Interviewer: The target is a ribose-phosphate pyrophosphokinase-like domain-containing protein from Vulcanisaeta: MVGSSLIVAKYLVASFPWSSDVGIDVANALGLTHVVLETKQFPDGESYVRYPVDVSTYDGLILIQRAYPEQNTRLIQAMLAIHAARDLGVKHVHVILPYLPTQGRTGGLGTVSQ

The starting antibody Fv, numbered sequentially along each chain, is: VH: QVQLVQSGAEVKKPGSSVKVSCKASGGDILLSAISWVRQAPGQGLEWMGWIFPLFDQKNYAQKFQGRVIITADESSNTAYMELNSLKSEDTAVYYCAKTLLYFKNDNGEEYPNDGEIWGQGTMVTVSS VL: DIVLTQTPLSLPVSLGDQASISCRSSQSLLDSNGNNFLHWYLQKPGQSPKLLIYKASNRYSGVPDRFSGSGSGTDFTLKISRVEAEDLGVYFCSQDLPDYPETFGAGTKLELK

Designer: Every structure and binding outcome here is predicted, not measured.

Interviewer: With methionine in place of heavy Phe55 and isoleucine in place of heavy Asn59, is binding better, worse or the same?

Designer: Predicted worse, so the start remains our reference. Heavy Phe55 lies against target Leu6, Tyr11, Ile62 and His94, while methionine keeps only Tyr11. Isoleucine loses the asparagine's contacts with target Met1 and Val2. Either loss could matter.

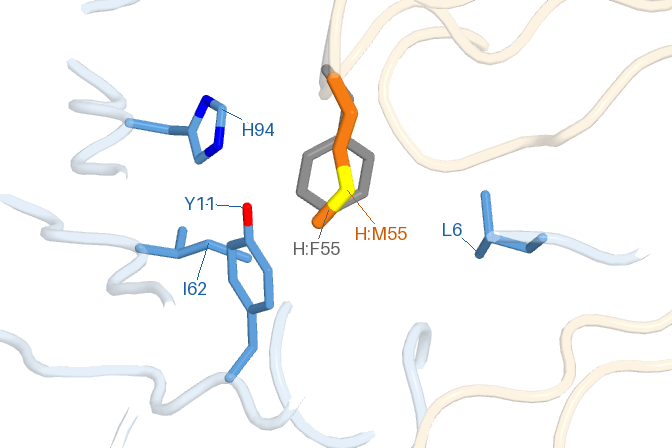
Methionine (orange) in place of heavy Phe55 (gray), with target Leu6, Tyr11, Ile62 and His94 (blue). Dashes in these pictures mark polar contacts in a single prediction; the text counts only contacts that most of the models share.

Interviewer: How would lysine in place of heavy Leu31 and histidine in place of heavy Lys104 affect engagement?

Designer: They greatly weaken predicted engagement, leaving no reliable pose. Heavy Leu31 normally meets target Val26, Leu30 and Leu109, a greasy patch probably unsuited to charge. Heavy Lys104's contacts with target Val8, Ala9 and Lys10 may matter too.

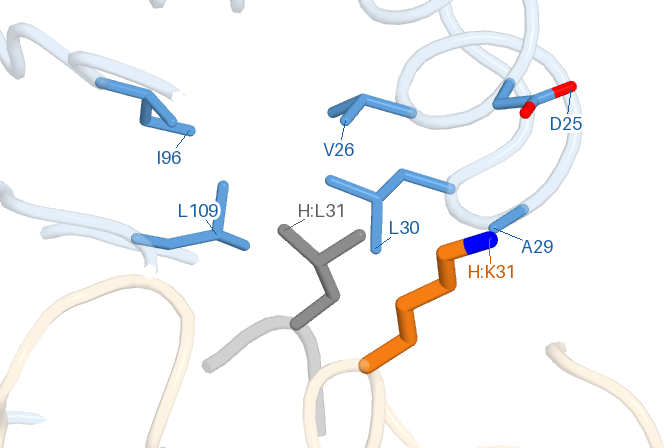
Lysine in place of heavy Leu31, with target Val26, Leu30 and Leu109.

Interviewer: What happens with serine in place of heavy Tyr102 and tyrosine in place of light Pro98?

Designer: Predicted binding drops sharply. The original residues rest on target Ile7 and Val8 respectively, but the variant's placement is too uncertain to trace new contacts.

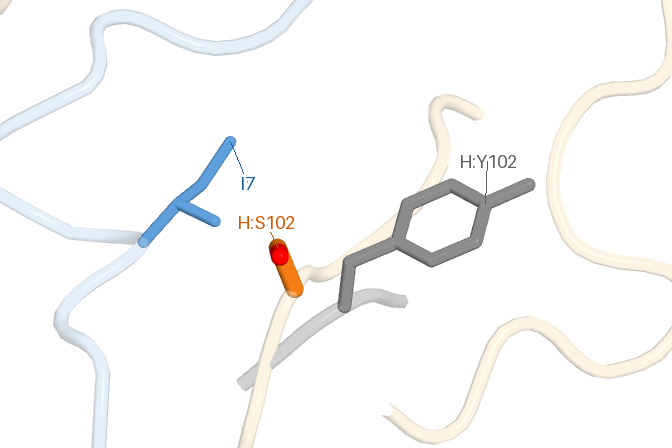
Serine in place of heavy Tyr102, with target Ile7.

Interviewer: Classify leucine in place of heavy Asp28 with tyrosine in place of light Asp31.

Designer: Predicted affinity-enhancing, and the pair becomes the reference. Leucine keeps the contact with target Leu109, though heavy Leu31 loses it. Tyrosine reaches target Val8, where aspartate has no steady partner. These nonpolar residues plausibly prefer uncharged neighbours, but neither change is isolated.

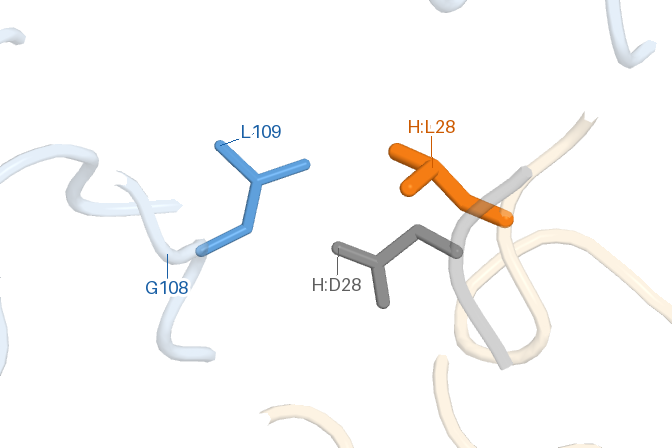
Leucine in place of heavy Asp28, with target Gly108 and Leu109.

Interviewer: Is arginine in place of heavy Pro53 better, worse or the same?

Designer: About the same in prediction, so it isn't kept. Proline makes no lasting contact, and arginine only grazes target Thr111.

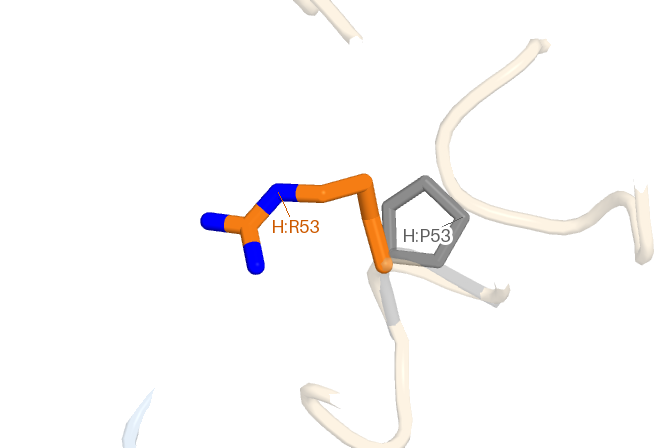
Arginine in place of heavy Pro53, with no target residue close enough to show.

Interviewer: How would leucine in place of heavy Asn113 and phenylalanine in place of light Asp99 alter engagement?

Designer: Modelled engagement is far weaker, with no dependable pose. Leucine cannot reproduce the asparagine's hydrogen bond to the backbone of target Ala29. Phenylalanine might also crowd the target's N-terminus, which the aspartate just brushes.

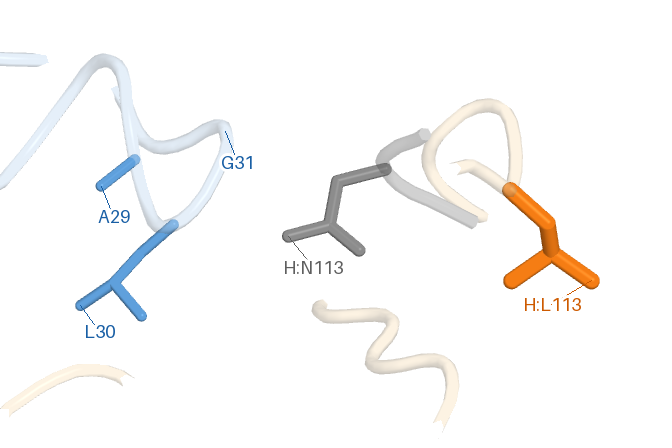
Leucine in place of heavy Asn113, with target Ala29, Leu30 and Gly31.

Interviewer: What happens with asparagine in place of heavy Phe55?

Designer: Expected binding falls steeply, and no convincing complex emerges. The ring covers target Leu6, Tyr11 and His94, which a small polar side chain probably cannot do.

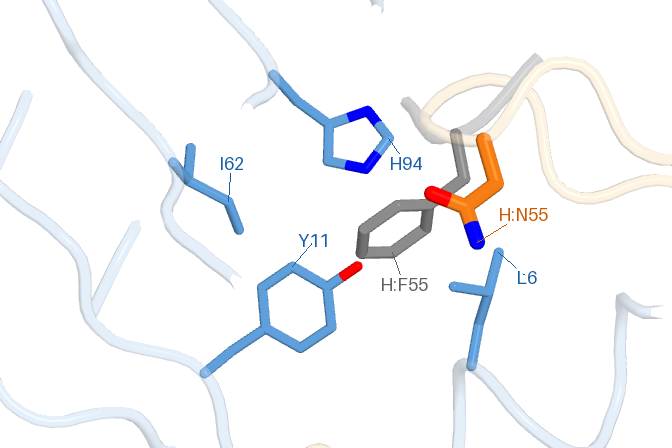
Asparagine in place of heavy Phe55, overlaid on the earlier pose with target Leu6, Tyr11, Ile62 and His94.

Interviewer: How do you classify tyrosine in place of light Pro98 alone?

Designer: Affinity-reducing, by prediction. Proline skims target Ser4 and Val8, whereas tyrosine settles on Leu6. Heavy Phe55 loses that leucine, and target Ile7 loses its contact with heavy Tyr102 and its backbone hydrogen bond with heavy Phe103. The added bulk may displace this target segment.

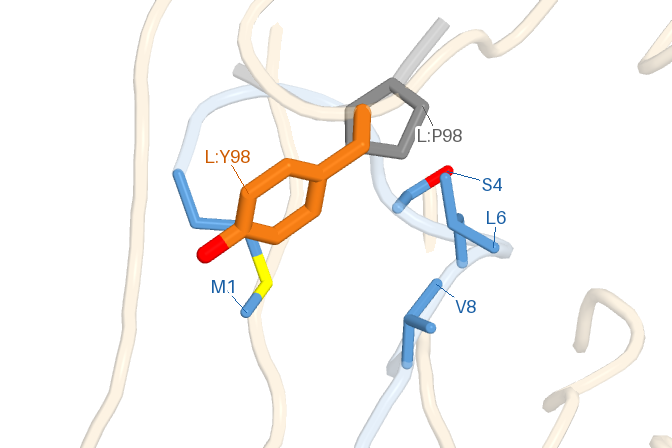
Tyrosine in place of light Pro98, with target Ser4, Leu6 and Val8.

Interviewer: How does aspartate in place of heavy Asn113 compare with the reference?

Designer: Predicted about the same, so asparagine stays. Aspartate gives up the hydrogen bond to target Ala29 and the packing on Leu30 and Gly31. Heavy Trp47 and Trp50 gain contacts at the target's N-terminus, perhaps offsetting these and other losses.

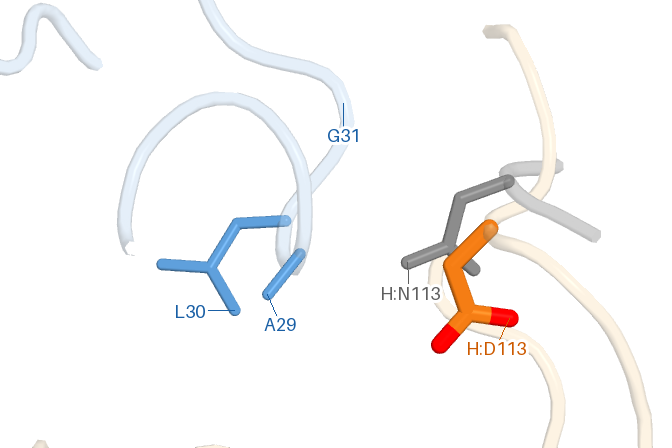
Aspartate in place of heavy Asn113, with target Ala29, Leu30 and Gly31.

Interviewer: How would methionine in place of heavy Ser32 affect engagement?

Designer: It strengthens predicted engagement and joins the reference. Neither residue touches the target steadily. Heavy Phe55 shifts from target Leu6 to Ile7, which loses its contact with heavy Tyr102 and its backbone bond with heavy Phe103. The contacts don't explain the gain.

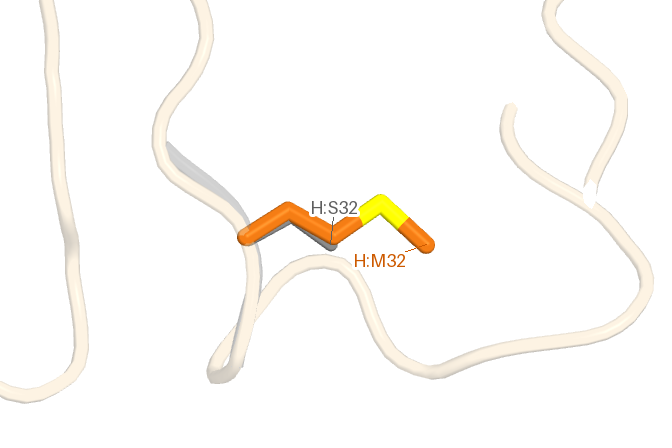
Methionine in place of heavy Ser32, with no target residue near enough to draw.

Interviewer: What happens with methionine in place of heavy Leu30 and proline in place of heavy Phe103?

Designer: Binding is expected to go down. Methionine loses target Leu109 and Thr111. Proline meets only target Gly31, where phenylalanine spans Ile7, Tyr11, Leu30 and Leu32. Lost hydrophobic packing at either site could be responsible.

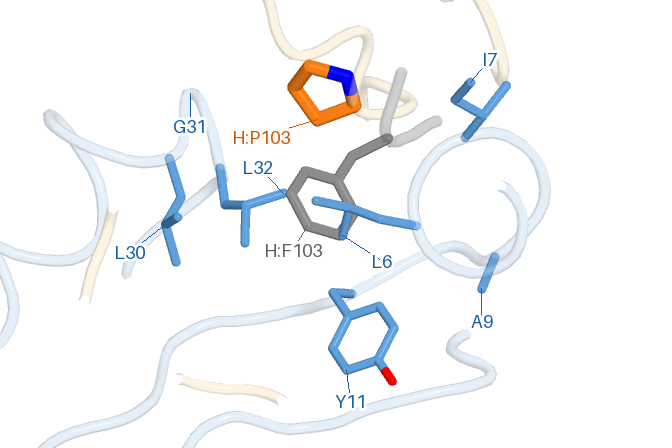
Proline in place of heavy Phe103, with target Ile7, Tyr11, Leu30, Gly31 and Leu32.

Interviewer: Classify aspartate in place of heavy Asn59.

Designer: Neutral in prediction, and not kept. Both similarly shaped side chains sit against target Val2.

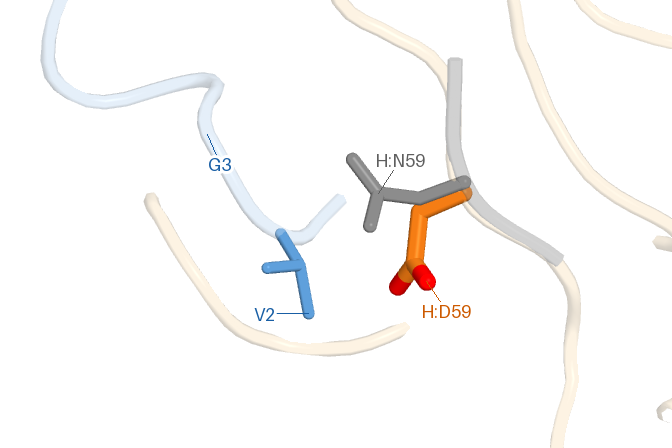
Aspartate in place of heavy Asn59, with target Val2 and Gly3.

Interviewer: Is glutamine in place of heavy Leu54, with valine in place of light Leu97, better, worse or the same?

Designer: Predicted far worse, without a trustworthy pose. Glutamine brings polarity where leucine contacts target Leu30 and Ile96. Valine could also disturb the backbone hydrogen bond between light Leu97 and target Met1. This round cannot separate them.

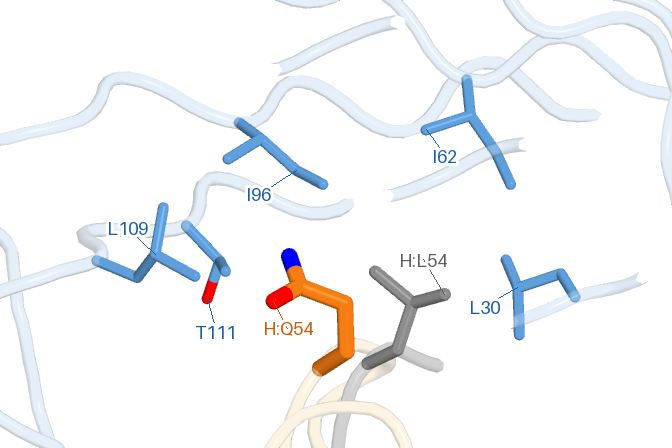
Glutamine in place of heavy Leu54, with target Leu30, Ile62 and Ile96.

Interviewer: How would tyrosine in place of heavy Leu28 and glutamate in place of heavy Gln57 alter engagement?

Designer: Computed engagement is essentially unchanged, so the reference stands. Tyrosine lies on target Leu109 as leucine does. Glutamate meets target Leu6 more fully than glutamine, without evident net benefit.

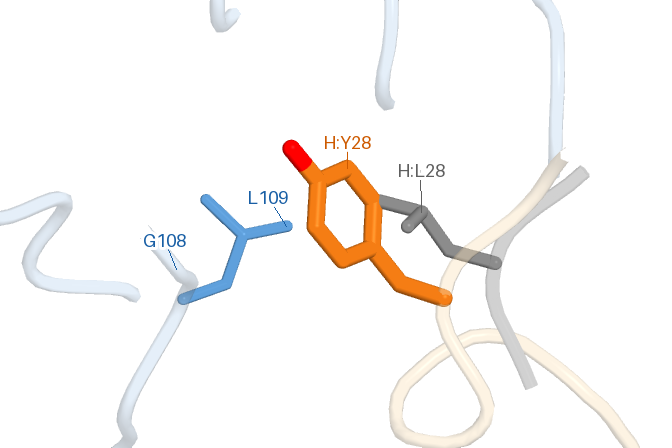
Tyrosine in place of heavy Leu28, with target Gly108 and Leu109.

Interviewer: What happens with lysine in place of heavy Asp106?

Designer: Predicted binding goes down. Aspartate hydrogen-bonds to target Thr33 and Tyr58, while lysine scarcely reaches Thr33. Losing those bonds probably hurts, and nearby target Lys10 may repel the new charge.

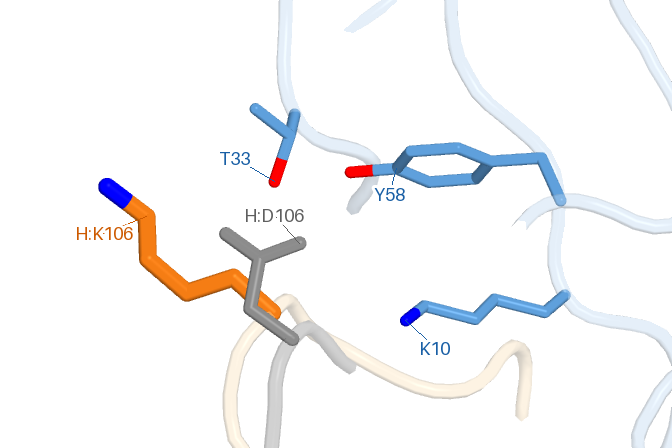
Lysine in place of heavy Asp106, with target Lys10, Thr33 and Tyr58.

Interviewer: Classify tryptophan in place of heavy Phe55 with tyrosine in place of heavy Asn113.

Designer: Strongly affinity-reducing in prediction, with the placement unresolved. Phenylalanine fits against target Ile7, Tyr11 and His94, and asparagine against Gly31. Either replacement may be too large.

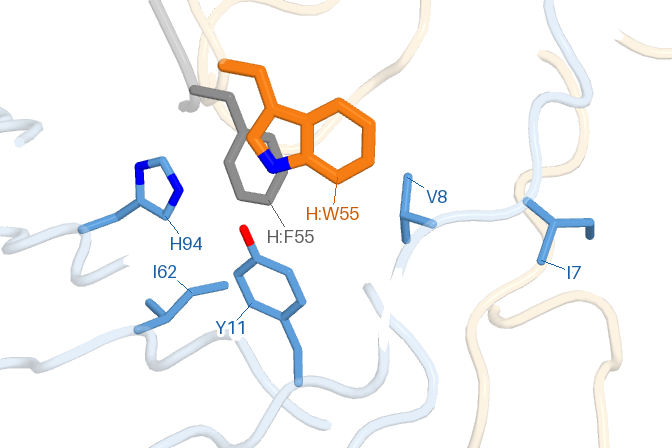
Tryptophan in place of heavy Phe55, with target Ile7, Tyr11 and His94.

Interviewer: Is valine in place of light Leu30, with phenylalanine in place of light Tyr31, better, worse or the same?

Designer: Predicted better, and both are kept. Neither leucine nor valine holds a target contact, and phenylalanine stays on target Val8 like tyrosine. Heavy Leu101 loses target Leu30, so the contacts leave the improvement unexplained.

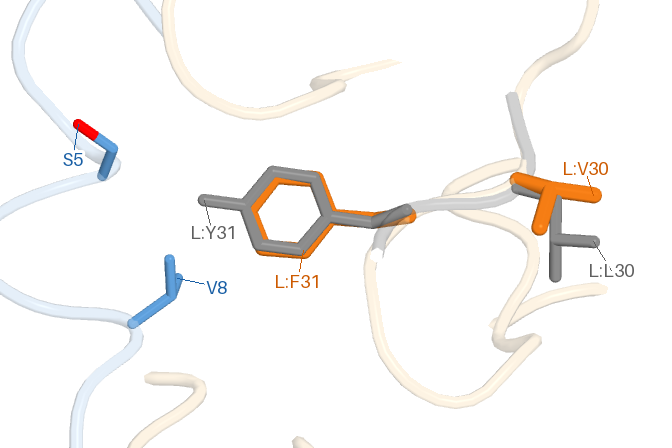
Phenylalanine in place of light Tyr31 and valine in place of light Leu30, with target Ser5 and Val8.

Interviewer: Which design is best overall?

Designer: The one carrying heavy Leu28 and Met32 with light Val30 and Phe31: VH: QVQLVQSGAEVKKPGSSVKVSCKASGGLILLMAISWVRQAPGQGLEWMGWIFPLFDQKNYAQKFQGRVIITADESSNTAYMELNSLKSEDTAVYYCAKTLLYFKNDNGEEYPNDGEIWGQGTMVTVSS VL: DIVLTQTPLSLPVSLGDQASISCRSSQSLVFSNGNNFLHWYLQKPGQSPKLLIYKASNRYSGVPDRFSGSGSGTDFTLKISRVEAEDLGVYFCSQDLPDYPETFGAGTKLELK

Its predicted binding is far better than the start's, with moderate confidence in the interface.

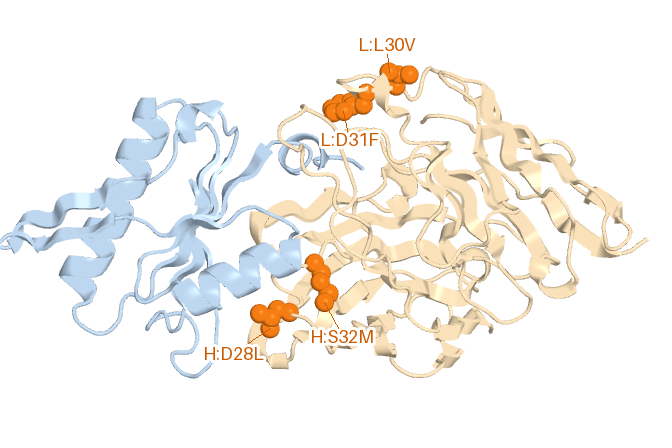
The final complex, with the target pale blue, the binder pale orange and changed side chains as orange spheres.

Interviewer: What does this target want from a binder?

Designer: The predictions favor a closely fitted hydrophobic core. The clearest case is phenylalanine at heavy 55, against target Leu6, Ile7, Tyr11 and His94. Paired changes also suggest keeping heavy Phe103 on target Ile7, Tyr11, Leu30 and Leu32, and leucines at heavy 30, 31 and 54 over target Val26, Ile62, Ile96 and Leu109. Beside target Val8, they favor an aromatic ring at light 31 and compact proline at light 98.

Polar contacts surround that core. In the final model, heavy Asp106 forms a salt bridge with target Lys10, while heavy Trp50 and light Asp96, Leu97, Asp99 and Tyr100 hydrogen-bond to the target's N-terminal backbone. Methionine at heavy 32 is favored too, apparently indirectly.

The predictions argue against polarity or charge in the core, a positive charge at heavy 106 and bulk at light 98. Less certainly, they discourage oversized rings at heavy 55 and 113.